Substitutions in a minibinder directed at a DUF1616 domain-containing protein

The starting design was an 88-residue minibinder that lay with one strand paired along a strand of its target, a DUF1616 domain-containing protein from Candidatus Nomurabacteria. All structures and binding effects described here were computed rather than measured.

Target sequence: MMVNIMLKVNFFHICENAILESGTNNVSLINIFENINANNFPAIHPVLRIVVGLENKNPGIYDVELVFLDEKAEILKIPAKVTIGTNGKGNWVHKIISYPIPRELTHQIKLNYEGKTIYTGYLTINNK

Starting binder sequence: MTKEEILKKFKIKQIINEDGLIAYLLEDQDPKDAVKSSDGEILVQLKNGEDEKKYLLIYNDEEKKKFTVFHITIKDGETTTKLEQIDL

Structure prediction before any mutation:
Amino acid sequence: MMVNIMLKVNFFHICENAILESGTNNVSLINIFENINANNFPAIHPVLRIVVGLENKNPGIYDVELVFLDEKAEILKIPAKVTIGTNGKGNWVHKIISYPIPRELTHQIKLNYEGKTIYTGYLTINNK
Amino acid sequence: MTKEEILKKFKIKQIINEDGLIAYLLEDQDPKDAVKSSDGEILVQLKNGEDEKKYLLIYNDEEKKKFTVFHITIKDGETTTKLEQIDL
């Protein structure tokens, strides 16, 4: 499979909070997590943020899409525009309020660019 | 409420694609934008203003004997979801 070298994912995190500093490419990540506990389904997680660091030699605006799914269905599709600066880097934070959890199945979070998945993240759902 | 009644309530039509998979869309939605579903799941993009996108995720929650509806809004770099449940 040919790797899309035009847009590279440097990091991908799910966290409770994130602060993207105005005027810089700096981001602070607060309470990174990889799982959610729920005792009843369907469930809602109050708030989370997807944080992605992207890299490309060419500055500009890149159209990407986050697709959230479990093994039964797509849950959420989020189109976004991410700016890559002159230093070749772009950090992006997307806030999700009331994150939907239909059932006790692991969520895949795919980052797509130009019709291709360039990263897959995972969020484990536990029944507790 | 039945699946047919849910589709009518939300003005959703069902399409069977070439692979035999079910896809759903609103009556005025471009069929190319329909989201493929399986196992009774319905994911439908609602067309709203140019700065706001809305989706419905509807599925039969067999354990709860309800249809579960997630109302999803994407606006200004944020996604917000509201949960609704409808008795079968």

On the binder's sixth strand, Thr79 and Thr81 formed backbone hydrogen bonds with the target segment from Lys95 to Ile97. Side chains from the third, fourth and fifth strands covered target residues between Ala73 and Pro79, along with a cluster of target prolines, Pro42, Pro100 and Pro102. Each candidate was made from the running best and compared with it.

All told, the E41P+F70K candidate was predicted to bind far more weakly than the start. Binder Glu41 had formed a salt bridge with target Arg103, and binder Phe70 had rested on the proline cluster. The candidate could not be placed reliably, so its contacts were unknown. Proline can disrupt a strand and lysine is a poor match for nonpolar rings, so either substitution could have been responsible.

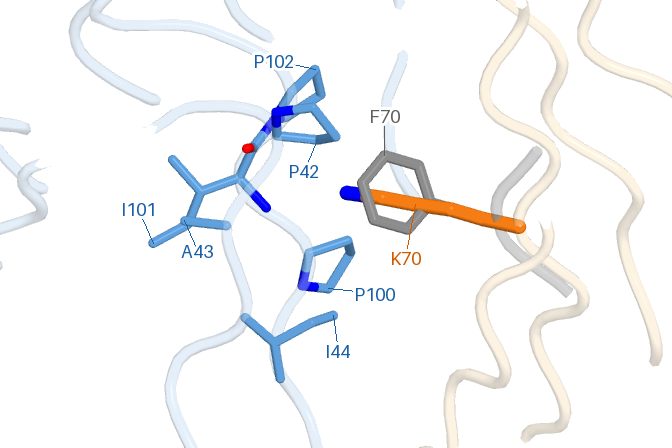
F70K overlaid on the earlier design's pose, with the old side chain gray, the new one orange, and target residues including Pro42, Pro100 and Pro102 blue. Dashes in these pictures mark polar contacts in a single prediction; the discussion ignores those that don't recur across predictions.

Candidate Y55Q, assessed against the target, showed a gain in predicted affinity. Tyr55, on the binder's fourth strand, had only grazed target Lys77, whereas glutamine hydrogen bonded to that residue's backbone, and binder Leu43 also came against Lys77. The slim, flexible amide probably reached a backbone group that the rigid ring could not. This candidate became the running best.

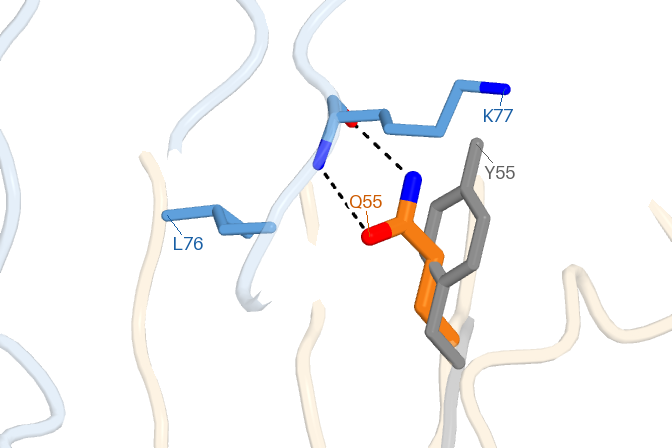
Y55Q beside target Leu76 and Lys77.

For E41L, the computed consequence was improved binding. Glu41, on the binder's third strand, had touched target Ala73 and paired with Arg103, while leucine lay against target Ala73, Ile75, Pro102 and Arg103. Binder Asp39 gained a backbone hydrogen bond to target Arg103, and binder Leu57 reached target Pro100. Broader nonpolar contact apparently outweighed the loss of the salt bridge and of hydrogen bonds from binder Ser38 and Tyr59. E41L was carried forward with Y55Q.

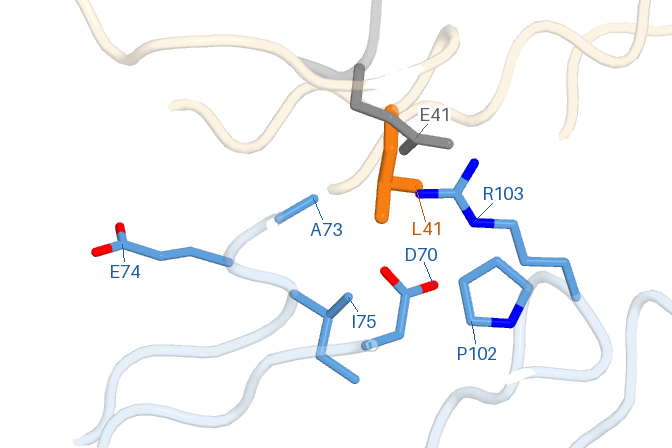
E41L among target Ala73, Ile75, Pro102 and Arg103.

K53M in the binder was expected to leave affinity essentially intact. Both lysine and methionine at this fourth-strand position leaned on target Pro79, suggesting that the contact depended on the side chain's nonpolar length more than its charge. The substitution was not kept.

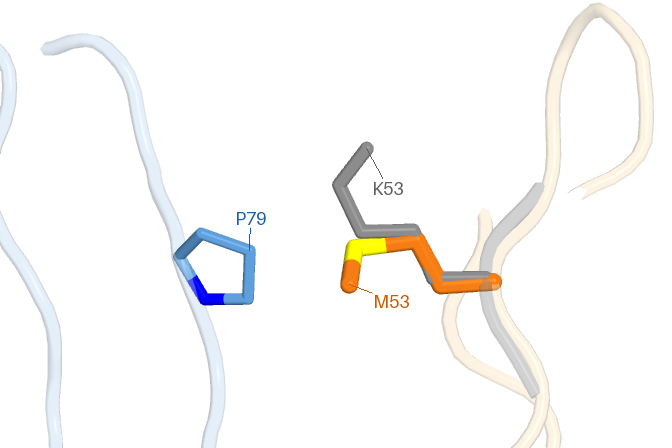
K53M next to target Pro79.

Once T81R was introduced, the design became a far weaker binder in the prediction. Binder Thr81 had paired with the backbone of target Ile97 and hydrogen bonded through its hydroxyl to the backbone of Ser98. No dependable complex emerged with arginine, which may have been too long for a site where threonine supported the strand pairing at close range.

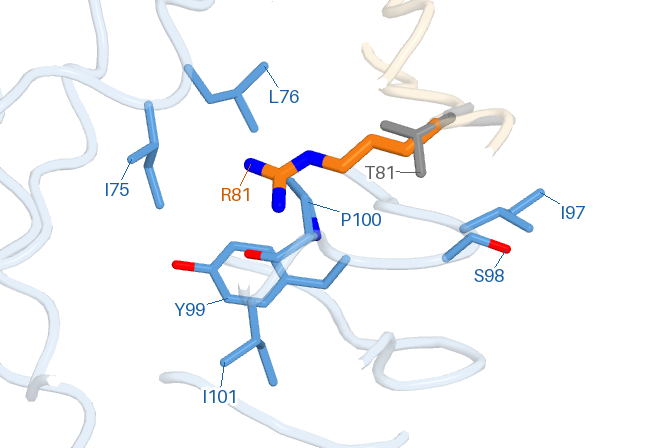
T81R overlaid on the earlier design's pose, near target Ile97, Ser98 and Pro100.

Overall, the K53Q+F70N candidate was predicted to bind far more weakly. Binder Lys53 had touched target Pro79, and binder Phe70 had covered target Pro100 and Pro102, but the new arrangement was uncertain. Since position 53 had tolerated methionine, loss of the aromatic ring was the likelier cause, although Phe70 was never replaced alone.

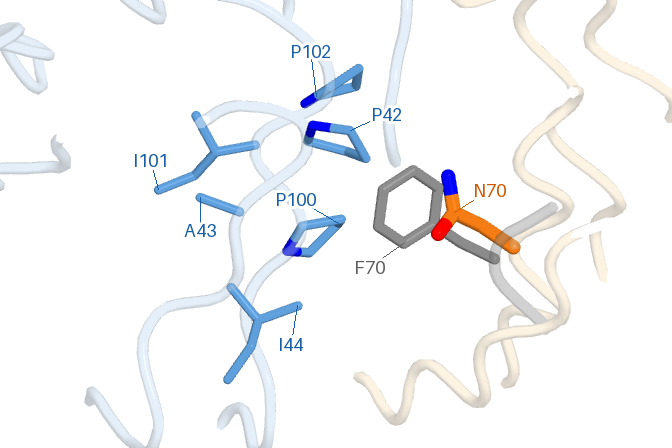
F70N overlaid on the earlier design's pose, near target Pro42, Pro100 and Pro102.

Candidate G77D showed no real change in computed affinity. The backbone of this binder loop residue remained bonded to target His94 and Lys95, and aspartate added a hydrogen bond to target Trp92. The new bond may only have repaid the cost of drawing a carboxylate away from water. Glycine was retained.

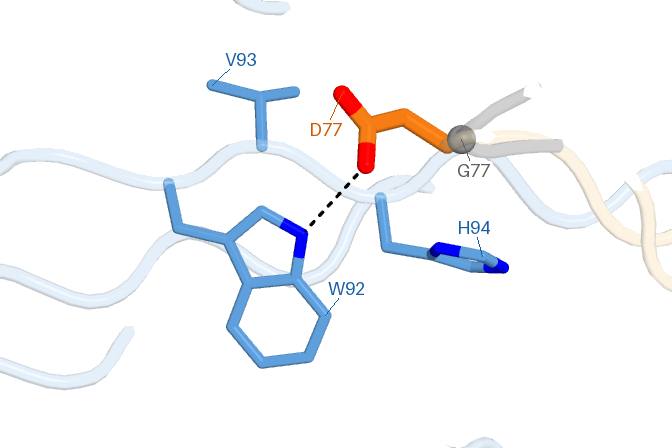
G77D with target Trp92, Val93 and His94.

With I72L, the modelled result was that binding held. Either isomer on the binder's fifth strand met target Leu76, so this nonpolar contact seemed indifferent to where the side chain branched. The running best was unchanged.

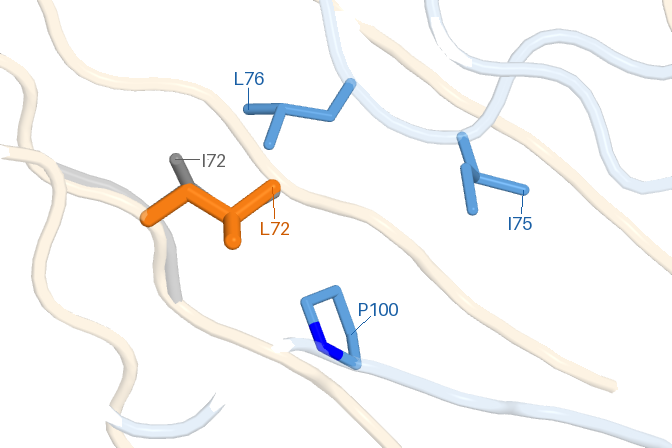
I72L near target Ile75, Leu76 and Pro100.

L57V was expected to lower affinity for the target. Leu57, on the binder's fourth strand, had spanned target Ile75 and Pro100, but valine reached only Ile75. The shorter side chain probably left the space between them underfilled, and leucine stayed.

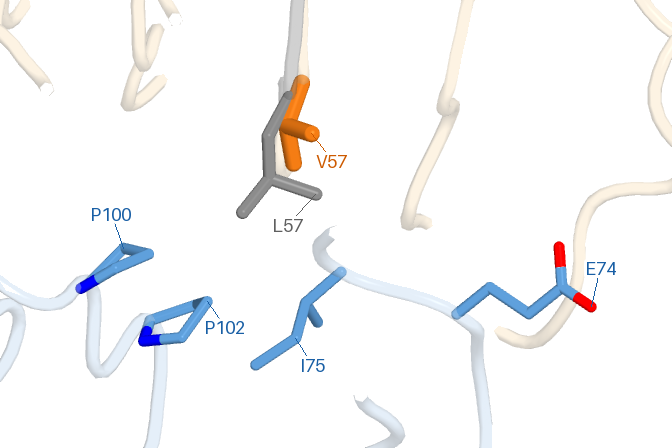
L57V with target Ile75, Pro100 and Pro102.

With S38T in place, the design was predicted to bind neither more tightly nor more weakly. Ser38, in a binder loop, had contacted target Ala73 and bonded through its backbone to Arg103. Threonine merely brushed these residues and target Lys72, which suggested that the original contacts contributed little. Serine was retained.

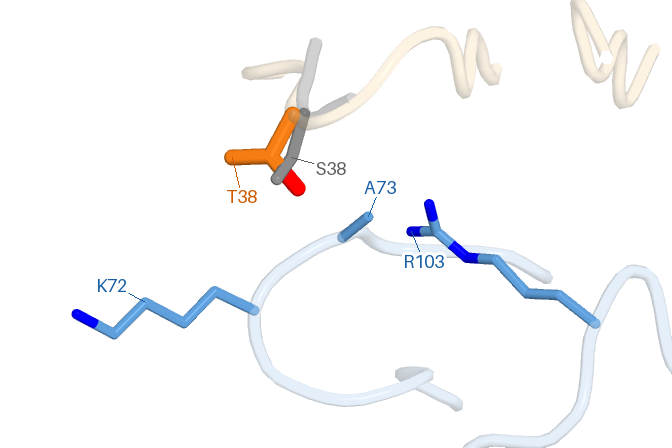
S38T near target Lys72, Ala73 and Arg103.

On balance, the L43M candidate bound about the same in the model and was not adopted. Leu43, on the binder's third strand, had lain along the target from Glu74 through Lys77. Methionine kept only Glu74 and Lys77, and this narrower coverage appeared sufficient.

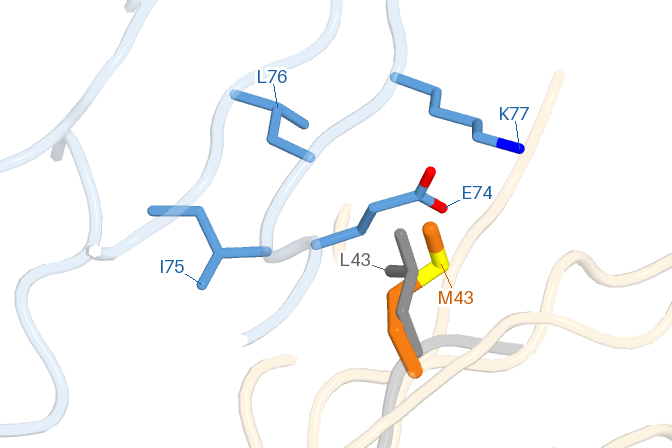
L43M alongside target Glu74, Ile75, Leu76 and Lys77.

Candidate T79L, assessed against the target, showed a loss in predicted affinity. Binder Thr79 had touched target Leu76 and Ile96 and hydrogen bonded to His94 through both side chain and backbone. Leucine preserved the strand pairing and added contact with target Ile78, but lost the bonds to His94. Extra nonpolar surface seemingly could not replace a small, well-placed hydroxyl.

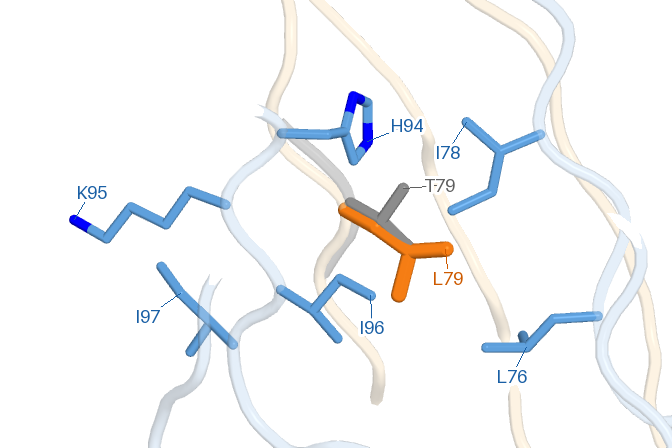
T79L among target Leu76, Ile78, His94 and Ile96.

For L57F+E78T, the computed consequence was poorer binding. Phenylalanine at binder position 57 kept target Ile75 and added Ala73, Glu74 and Pro102, but left Pro100. Nearby, binder Leu41 lost target Ile75, and binder Asp39 lost its bond to target Arg103. Threonine at binder position 78 touched target Lys95 and Ile97, as glutamate had. Crowding by the ring was a plausible cause, though the substitutions were not tested separately.

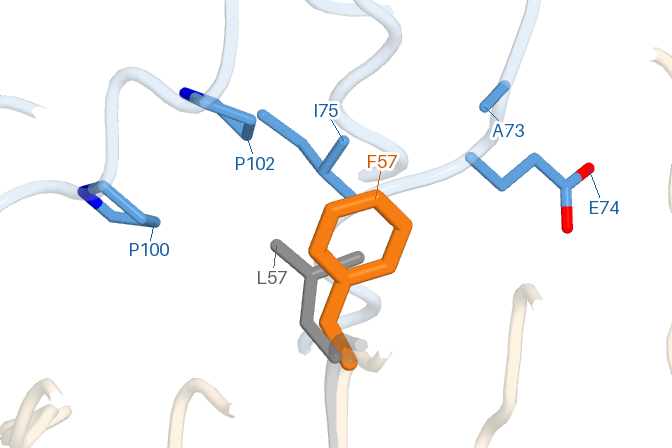
L57F with target Ala73, Glu74, Ile75, Pro100 and Pro102.

I74Q in the binder was expected to leave affinity much as it was. Glutamine on the fifth strand maintained isoleucine's contact with target Ile78, presumably through its methylene groups, so a fully nonpolar residue seemed unnecessary. It was not carried forward.

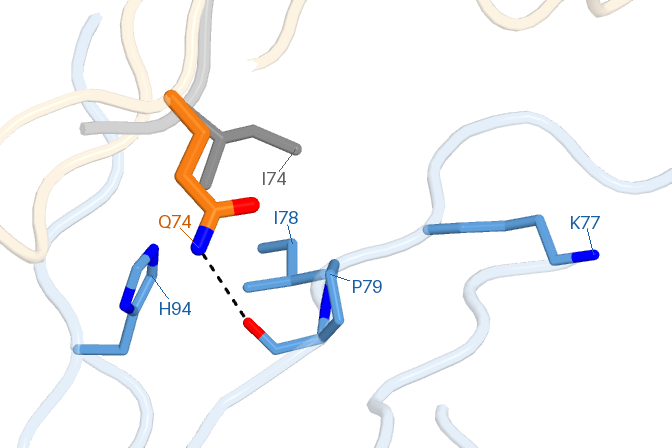
I74Q near target Ile78, Pro79 and His94.

Once Y59I was introduced, the modelled binder was neither tighter nor weaker. Tyr59, on the binder's fourth strand, had rested against target Pro102 and Arg103, whereas isoleucine met Pro42 and Pro102. Binder Phe70 exchanged target Pro102 for Ile44. These trades appeared to balance, and tyrosine stayed.

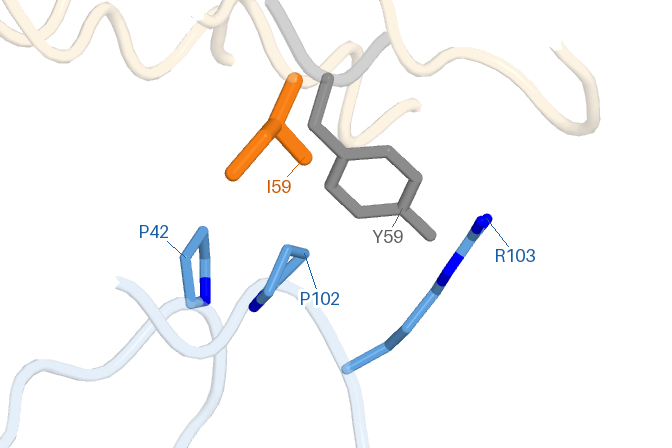
Y59I beside target Pro42, Pro102 and Arg103.

All told, the T79Y candidate was predicted to bind far more weakly. Binder Thr79 had bonded to target His94 from within the paired strand, and with tyrosine no trustworthy binding arrangement was found. Tyrosine also has a hydroxyl, but carries it on a ring that was probably too large for this site.

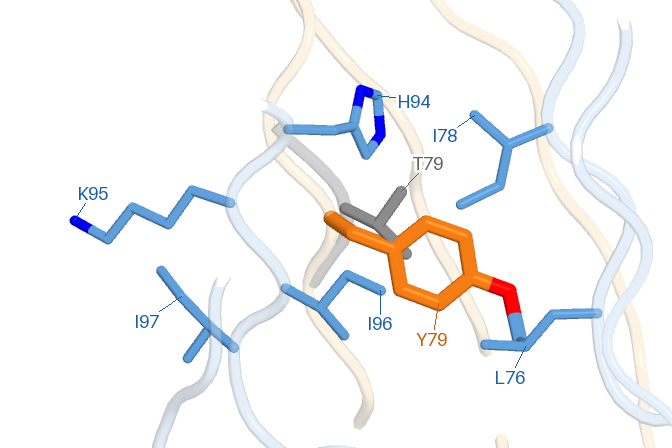
T79Y overlaid on the earlier design's pose, near target Leu76, Ile78, His94 and Ile96.

Candidate S38T+K64R showed little change in computed affinity and was set aside. Binder Thr38 touched target Lys72 in place of Ala73 and kept the backbone bond to Arg103. In another binder loop, Lys64 had hydrogen bonded to the backbone of target Phe41, while arginine found no lasting partner. Binder Asp39 swapped its backbone bond to target Arg103 for a salt bridge. These loop contacts seemed able to rearrange at little cost.

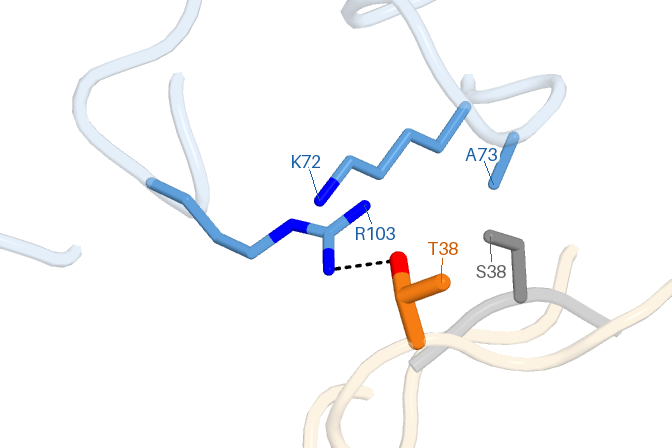
S38T with target Lys72, Ala73 and Arg103.

For E78V+T79W, the predicted result was much poorer binding. Valine at binder position 78 kept target Ile97 but lost Lys95. Tryptophan maintained the strand pairing and reached target Ile78 and Pro79, giving up Leu76 and the bonds to His94. Binder Ile74 and Lys53 lost their own contacts with Ile78 and Pro79, as though displaced by the ring. This fitted the other results at position 79, although valine may have contributed.

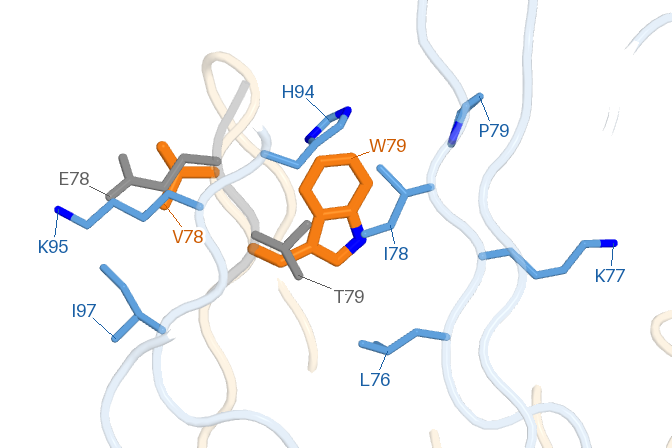
E78V+T79W near target Ile78, Pro79, His94, Lys95 and Ile97.

L21D+L83M was expected to raise affinity for the target. Binder position 21, on the second strand, made no consistent target contact as either residue, and methionine at position 83, on the sixth, lay against target Pro42 as leucine had. Binder Asp39 gained a salt bridge with target Arg103. Contacts at the substituted positions did not explain the gain, and neither change could be credited alone. Both were carried forward.

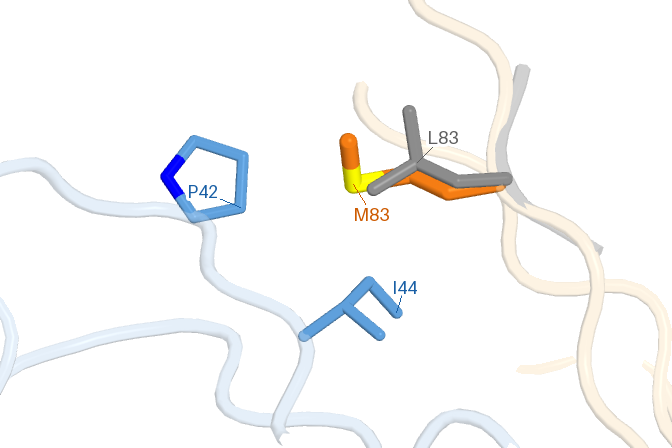
L83M beside target Pro42 and Ile44.

The best design overall carried L21D+E41L+Y55Q+L83M. It was predicted to bind far better than the start, and its interface was modelled with confidence.

Final binder sequence: MTKEEILKKFKIKQIINEDGDIAYLLEDQDPKDAVKSSDGLILVQLKNGEDEKKQLLIYNDEEKKKFTVFHITIKDGETTTKMEQIDL

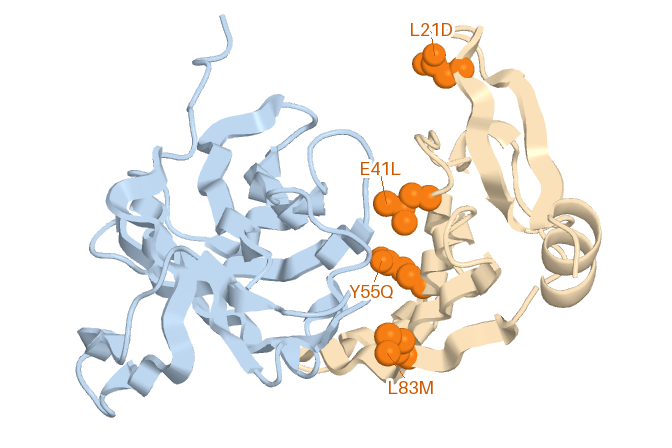
The final complex, with the target pale blue, the binder pale orange, and side chains that differ from the start shown as orange spheres.

Taken together, the predictions favored a binder strand paired with target Lys95 to Ile97, with small hydroxyl-bearing threonines at binder positions 79 and 81 bonding to target His94 and Ser98. Beside it they favored nonpolar cover for target Ile75, Pro100 and Pro102, supplied by leucines at binder positions 41 and 57 and probably an aromatic ring at 70. Glutamine suited binder position 55, within reach of the backbone of target Lys77, while binder Asp21 and Met83 were supported only as a pair. Binder positions 38, 43, 53, 59, 64, 72, 74 and 77 tolerated the alternatives tried without benefit. The predictions argued against larger residues at 79 or 81 and a shorter one at 57. Less certainly, because these came with other substitutions, they also disfavored a bulky ring at 57, proline at 41 and polar side chains at 70.